Substitutions in a minibinder against a histidine triad protein

Target, a histidine triad (HIT) protein from Pseudomonadota: MFQLHERLAADTHKLGESRLCDVLLMNDNTWPWVILVPRVSGIREIYELPNEQQQRLLFESSALSEGMMELFGGDKMNVAALGNMVPQLHLHHIVRYQGDPAWPGPVWGKQPPVPYTEEQQASVKAKLQPLLEQLA

Starting minibinder, 77 residues: NKKSMSKAEVAKLMYERAYLRGKLRLLYRQLYRLEYRMKKKGDFSEENMKEAERLMEEIEKISEEFQEARRKFMFAD

Backbone model:
């Protein structure tokens, strides 16, 4: 019934699952960048979720954001849903730094993605695992 | 075969990352203050424009160093 959009699957590495969401690592190692995708079939917008799931999504987004900032030490969290190309609801969480390649602008369209190597991916996944367990 | 970093090496990365981040915050504050004063007073003298350029160039240099240190830490055990 629920099926992750093929473009999201192609552009990310799956880190695991929260209670509500698939948790994905964007395959661009320039920023710590994690995407939450509610496992609810046919959902395009936050307001389409039942109220309880909207509250759960906000909880998971907030906890993920706080944990990512603690782990990676950023200046700001950027949180966004950008659905023009991939309409399936997905919520980006990006740790931003003064001096990152796109600062102070949004990360989209600034440079080509820099893919994780297998070793880099494993390292970041290990760091994020305790946080993902909190979101189950 | 890539070896993991020692505790001492990780600590050095944390310090370097924090140092560079602090330096960037100070440089950005200096730049924003200068740009604000230039706009508020309409003072776009050659001296002020050159100082803004100097700050932007230094920010770019330190940003590259910071990004490298931050990414190394991001991938450290």
């Amino acid at each position: 019934m629920f099926q992750l959009h093929e473009r999201l699957a192609a552009d990310t590495h799956k880190l695991g699952e929260s209670r509500l969401c698939d948790v994905l690592l964007m395959n661009d190692n320039t920023w710590p960048w994690v995407i939450l995708v509610p496992r609810v079939s046919g959902i395009r917008e936050i307001y389409e979720l039942p109220n309880e799931q909207q509250q759960r999504l906000l909880f998971e987004s907030s906890a993920l954001s706080e944990g990512m900032m603690e782990l990676f030490g950023g200046d700001k969290m950027n949180v966004a849903a950008l659905g023009n190309m991939v309409p399936q609801l997905h919520l980006h969480h990006i740790v931003r730094y003064q001096g990152d390649p796109a600062w102070p602008g949004p990360v989209w369209g600034k440079q080509p993605p820099v893919p994780y190597t297998e070793e880099q991916q494993a390292s970041v996944k290990a760091k994020l695992q305790p946080l993902l367990e909190q979101l189950a | 075969n890539k070896k993991s970093m020692s505790k001492a090496e990780v600590a050095k990365l944390m310090y370097e990352r924090a140092y560079l981040r602090g330096k960037l915050r100070l440089l950005y504050r200096q730049l924003y203050r200068l740009e604000y004063r230039m706009k508020k007073k309409g003072d776009f003298s050659e001296e002020n424009m050159k100082e803004a350029e100097r700050l932007m160039e230094e920010i770019e240099k330190i940003s590259e160093e910071f990004q490298e240190a931050r990414r190394k830490f991001m991938f450290a055990d």

The site combined target loops around Asn29, Gly73 and Tyr97 to Trp103, a strand bearing Asp75, and a helix bearing Gln120, Ser123, Val124 and Lys127. The binder's first helix faced target Phe72 to Asp75, Gln98 and Trp103. Its second ran past target Gly99, Tyr97 and Thr30 and ended against that helix. All structures and binding outcomes described here were computed predictions, not measurements.

1. Binder Phe75→Ile replaced a ring at the end of the second helix that lay against target Asn29, Tyr116, Gln120 and Val124, while its backbone hydrogen-bonded to Ser123. The candidate was predicted to bind far more weakly than the starting design, which remained the running best. No reliable bound arrangement emerged, suggesting that a branched aliphatic side chain could not fill the ring's place.

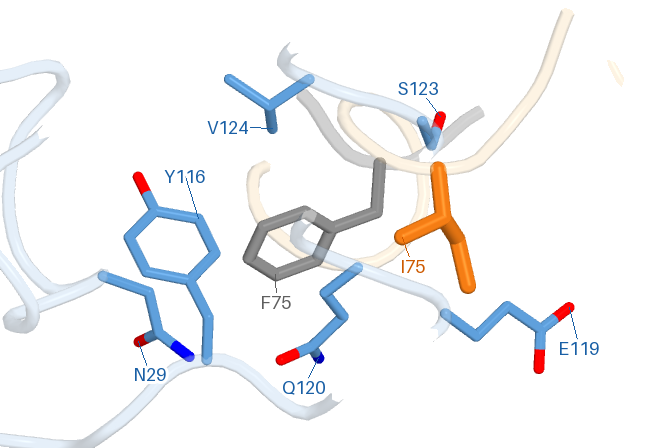
Binder Phe75→Ile near target Asn29, Tyr116, Gln120 and Val124, with the old side chain gray, the new one orange and target residues blue. Dashes in these pictures mark polar contacts in a single prediction; the discussion ignores those that don't recur across predictions.

2. Binder Arg25→Asp and Phe73→Gln were made together. Arg25 had formed a salt bridge with target Asp75, and the Phe73 backbone a hydrogen bond with target Lys127. Predicted binding was reduced, and the pair was dropped. The binder could not be placed with confidence. Repulsion between aspartates was a plausible cause, although this candidate did not separate the substitutions.

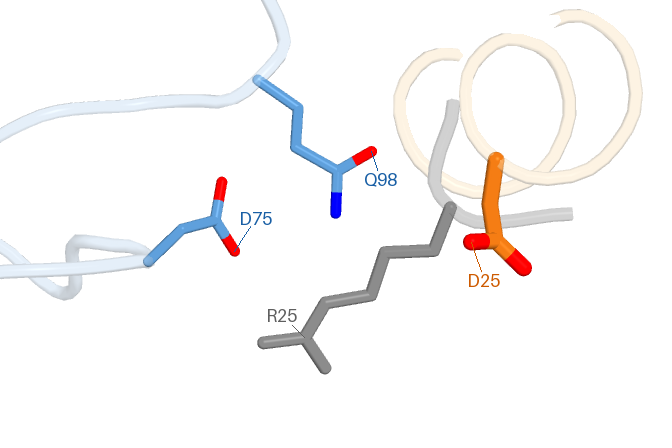
Binder Arg25→Asp with target Asp75 and Gln98.

3. Binder Phe75→Gln put a polar amide where the ring had met target Asn29, Tyr116, Gln120 and Val124. It came out far behind in the prediction and was discarded. The modelled complex was uncertain, probably because glutamine offered little of the ring's broad nonpolar surface.

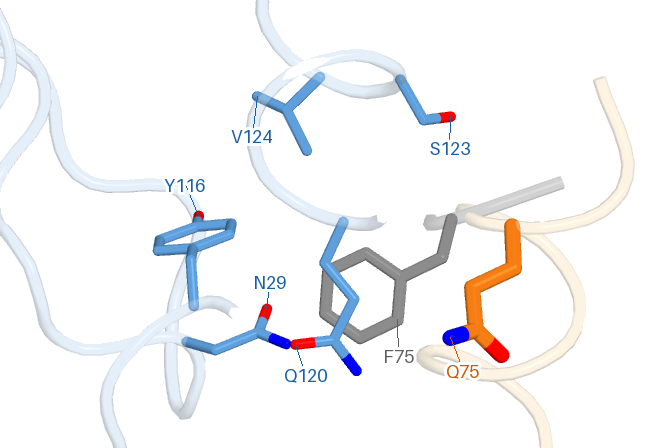
Binder Phe75→Gln among target Asn29, Tyr116, Gln120 and Val124.

4. Binder Lys2→Tyr and Leu24→Gln altered marginal contacts: Lys2 had grazed target Glu119, and Leu24 target Gln98 and Gly99. Predicted binding was essentially unchanged, and neither was kept. Tyr2 found no lasting partner, while Gln24 hydrogen-bonded to the backbone of target Gln98. Elsewhere, binder Arg17 and Arg71 gained hydrogen bonds, but binder Tyr28, Ser63 and Gln67 lost contacts, so gains and losses may have cancelled.

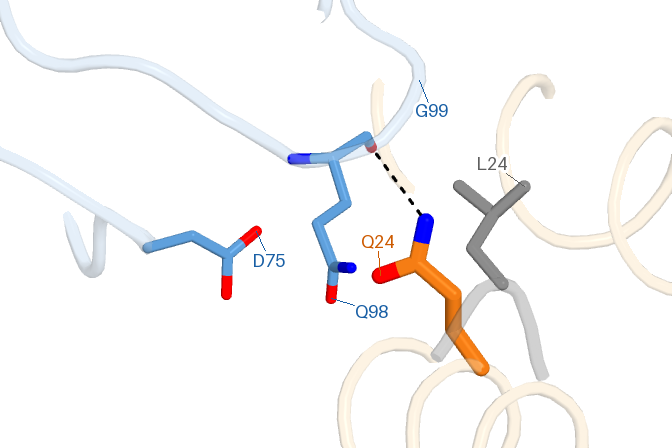
Binder Leu24→Gln with target Asp75, Gln98 and Gly99.

5. Binder Tyr32→Phe removed the hydroxyl from a first-helix residue that only brushed target Trp103. Predicted affinity decreased, so tyrosine stayed. The candidate had no dependable placement on the target, a result that so slight an original contact did not explain.

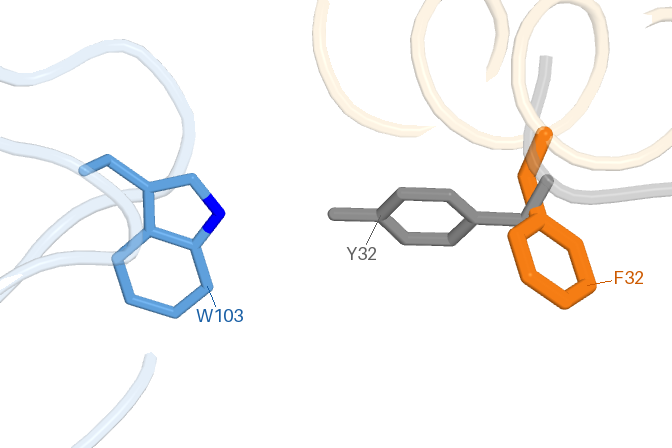
Binder Tyr32→Phe beside target Trp103.

6. Binder Tyr28→Trp enlarged a first-helix aromatic residue that rested on target Gln98 and Trp103. The candidate was predicted to bind more tightly and became the running best. Trp28 kept those contacts, reached target Pro104 and hydrogen-bonded to the Gln98 backbone, while binder Phe66 settled against target Gly99. The indole probably suited this loop by combining a wider face with a hydrogen-bond donor.

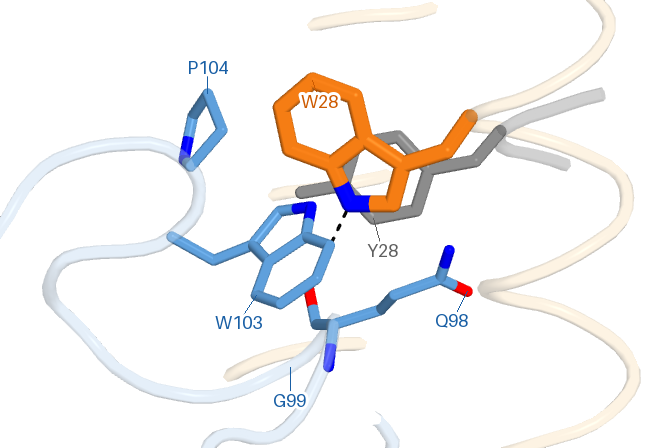
Binder Tyr28→Trp with target Gln98, Gly99, Trp103 and Pro104.

7. Binder Leu24→Asp introduced a charge where leucine had lightly touched target Gln98 and Gly99. The substitution was predicted to be damaging and was not kept. Asp24 made no persistent contact, and binder Trp28 lost its hydrogen bond to target Gln98 and its packing against Trp103, despite gains elsewhere. Unlike glutamine, a carboxylate could not donate a hydrogen bond to the loop's backbone, and it may have unsettled the neighbouring fit.

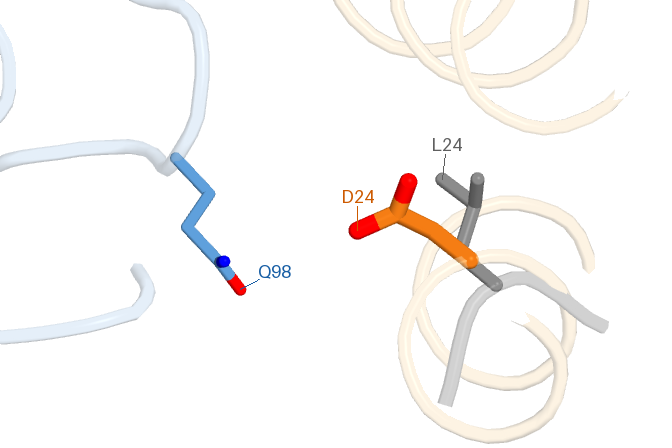
Binder Leu24→Asp near target Gln98, with the old binder laid onto the new pose.

8. Binder Phe75→Leu kept a hydrophobic residue at the position that contacted target Asn29, Tyr116, Gln120 and Val124. Predicted affinity decreased sharply, and the running best stood. No convincing complex formed, which suggested that hydrophobicity without the ring's size and flatness was insufficient.

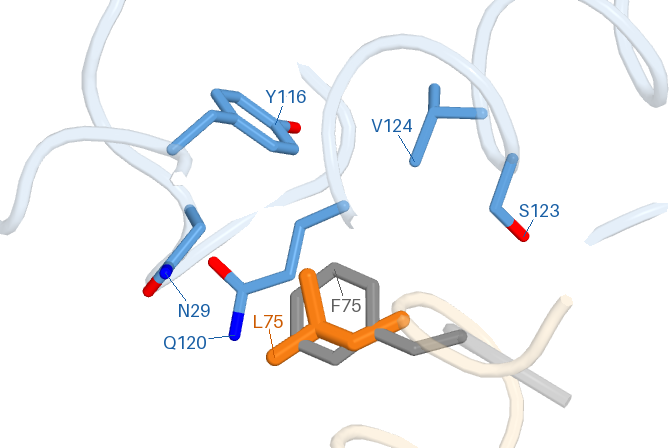
Binder Phe75→Leu among target Asn29, Tyr116, Gln120 and Val124.

9. Binder Arg70→Asn shortened a second-helix residue that had hydrogen-bonded to the backbone of target Thr30 and leaned on Tyr97. Predicted binding was improved, and the substitution joined Trp28 in the running best. Asn70 retained only the Tyr97 contact. Binder Gln67 switched its hydrogen bond from target Thr30 to the Gly99 backbone and met Pro101. Binder Arg17 gained a bond to the backbone of target Gly73, while binder Met74 lost its packing against target Phe72 and Tyr116. The smaller residue perhaps let the helix sit better along the Gly99 loop.

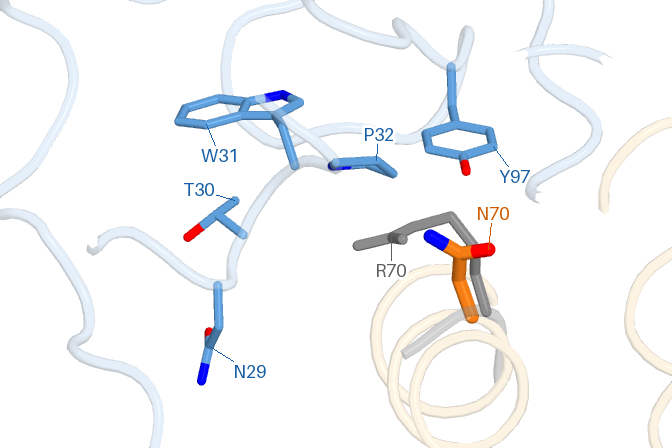
Binder Arg70→Asn with target Thr30, Trp31, Pro32 and Tyr97.

10. Binder Ser63→Val placed a branched, nonpolar side chain where serine had sat against target Gly99. This candidate came out far behind in the prediction and was set aside. Val63 still touched Gly99, and the backbone of binder Arg25 gained a hydrogen bond to target Gln98, but binder Gln67 lost target Pro101. Crowding of the loop was possible, though these modest shifts did not account for so large a drop.

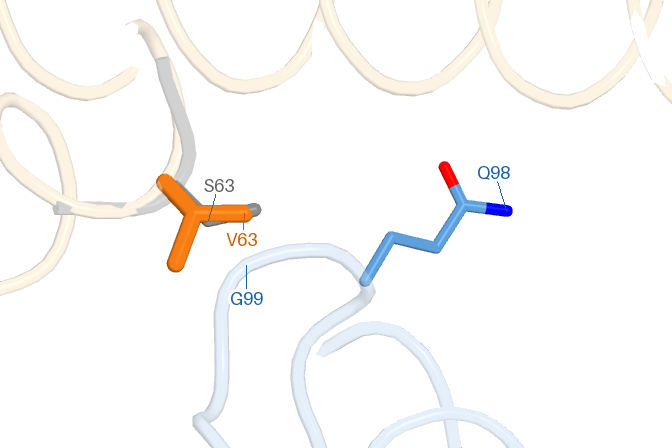
Binder Ser63→Val beside target Gln98 and Gly99.

11. Binder Arg25→Asp, now alone, reversed the charge of a residue that paired with target Asp75 and lay against Gln98. Predicted binding was greatly reduced, and arginine was retained. Asp25 held no stable contact with the target. Loss of the salt bridge and packing, perhaps with repulsion from Asp75, was the likely cause.

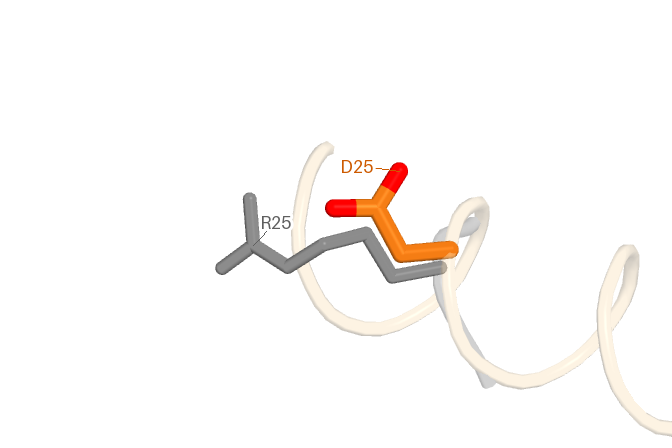
Binder Arg25→Asp, with the old binder laid onto the new pose and no target residue close enough to draw.

12. Binder Arg17→Phe and Gln67→Arg changed both helices. Arg17 had hydrogen-bonded to the backbone of target Phe72 and Gly73, while Gln67 had bonded to that of target Gly99 and touched Pro101. Predicted affinity increased, and both were carried forward. Phe17 lay against target Gly73 and Tyr97, and Arg67 preserved the glutamine's contacts. Binder Met74 regained target Phe72 and Tyr116, whereas binder Arg21 lost its hydrogen bond to target Gly74 and its salt bridge to Asp75. Either aromatic packing or a positive charge near target Asp100 could have helped.

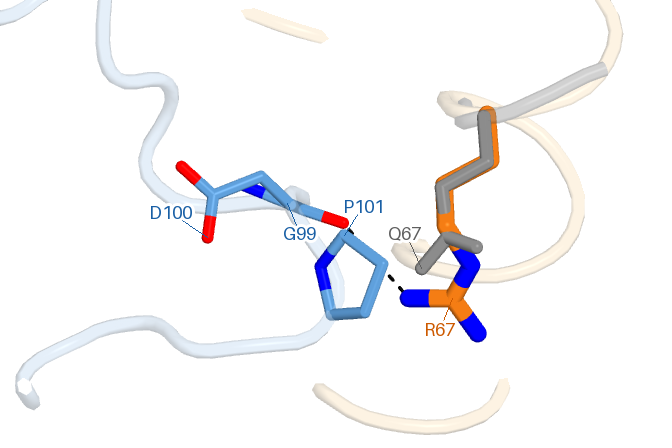
Binder Gln67→Arg with target Gly99, Asp100 and Pro101.

13. Binder Phe75→Asp exchanged the ring lying against target Asn29, Tyr116, Gln120 and Val124 for a short acid. The candidate was predicted to bind much more weakly and was dropped. Its position on the target was unresolved. Aspartate presumably gave up the packing and was also costly to remove from water.

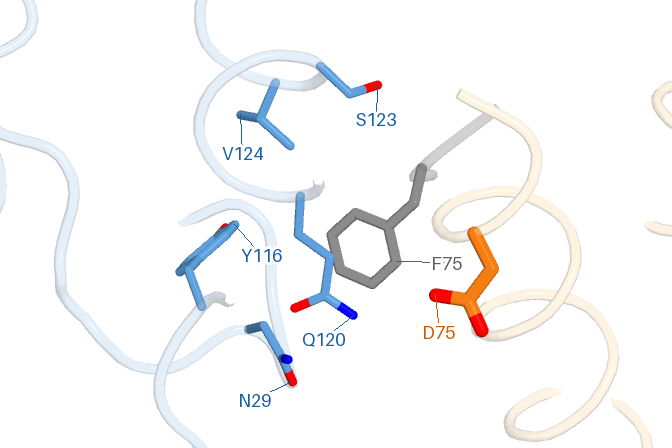
Binder Phe75→Asp, laid onto the earlier design's pose, with target Asn29, Tyr116, Gln120 and Val124.

14. Binder Phe75→Val offered a small hydrophobic side chain to the same target patch around Tyr116 and Val124. It was predicted to be severely damaging, and phenylalanine stayed. No trustworthy arrangement was found. Like isoleucine and leucine, valine probably could not span the surface that the ring covered.

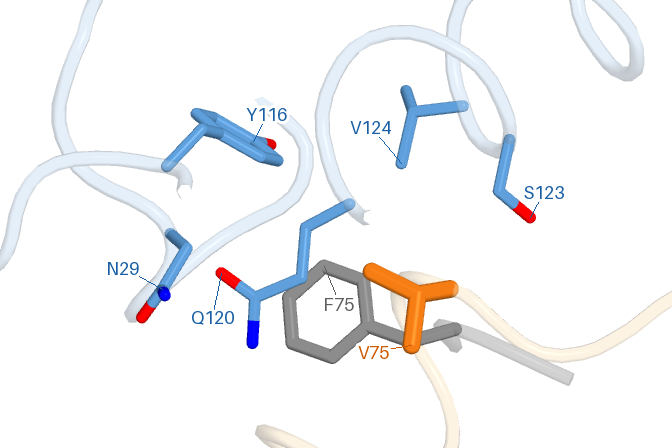
Binder Phe75→Val among target Asn29, Tyr116, Gln120 and Val124.

15. Binder Met74→Gln put a polar residue of similar length where methionine had nestled among target Pro32, Phe72, Tyr116 and Val124, its backbone bonded to Lys127. Predicted affinity decreased steeply, leaving the running best in place. Gln74 still met target Phe72 and Lys127 and added hydrogen bonds to Tyr97 and the Phe72 backbone, but lost the other packing. Binder Arg21 recovered target Gly74 and Asp75, while binder Phe75 lost its bond to target Ser123. New polar contacts apparently did not repay the loss of nonpolar burial.

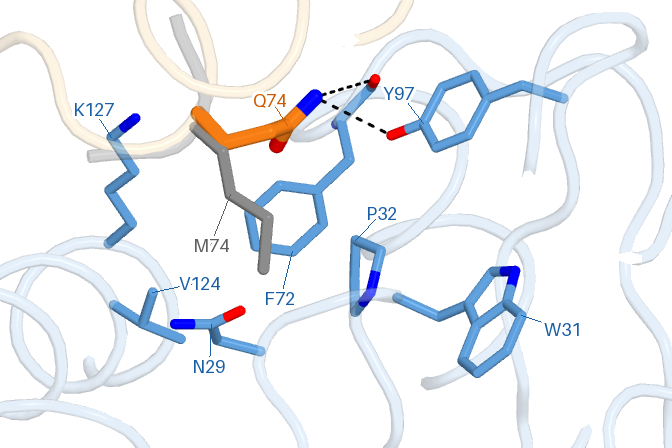
Binder Met74→Gln with target Pro32, Phe72, Tyr97, Val124 and Lys127.

16. Binder Leu24→Val and Arg71→Gln were combined. Leu24 had skimmed target Gln98 and Gly99, and Arg71 had hydrogen-bonded to target Asn29. The candidate came out ahead in the prediction and became the running best. Val24 rested against target Gln98, Gln71 bonded to the backbone of target Asn29, and binder Arg67 gained contact with target Asp100. Shorter side chains may have allowed a closer fit, but neither substitution was tested alone.

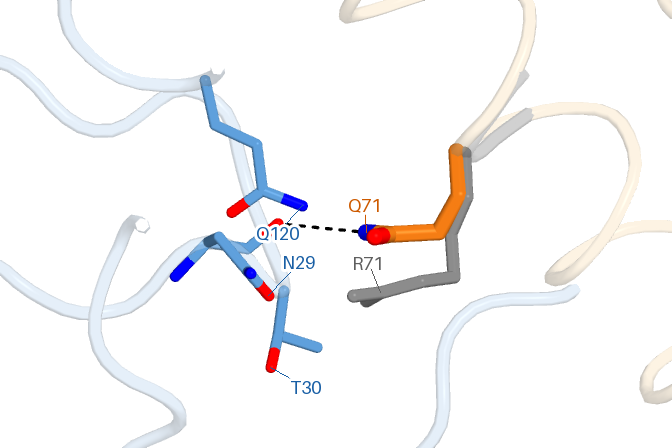
Binder Arg71→Gln with target Asn29, Thr30 and Gln120.

The best design overall was candidate 16: NKKSMSKAEVAKLMYEFAYLRGKVRLLWRQLYRLEYRMKKKGDFSEENMKEAERLMEEIEKISEEFREANQKFMFAD

It carried Arg17→Phe, Leu24→Val, Tyr28→Trp, Gln67→Arg, Arg70→Asn and Arg71→Gln. It was predicted to bind far more tightly than the starting design, with a confidently modelled interface.

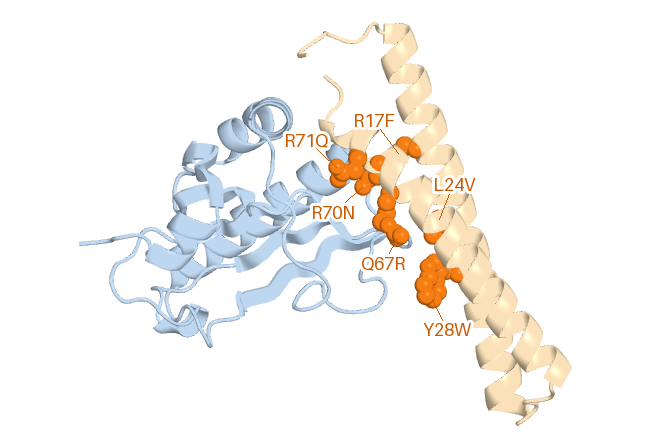
The whole final complex, with the target pale blue, the binder pale orange and side chains that differ from the start as orange spheres.

Against this target, the predictions favored a nonpolar anchor at the end of the binder's second helix: Phe75 against target Asn29, Tyr116, Gln120 and Val124, and Met74 against target Pro32 and Phe72, with the nearby binder backbone bonded to target Ser123 and Lys127. On the first helix, they favored a positive Arg25 opposite target Asp75, a large aromatic Trp28 against target Gln98, Trp103 and Pro104, and tyrosine over phenylalanine at position 32. Facing target Gly99 and Tyr97, they preferred the binder's compact Ser63 and Asn70. Binder Phe17 with Arg67, and Val24 with Gln71, were supported only as pairs. The predictions argued against aliphatic, amide or acidic replacements at binder position 75, glutamine at 74, aspartate at 24 or 25, and valine at 63.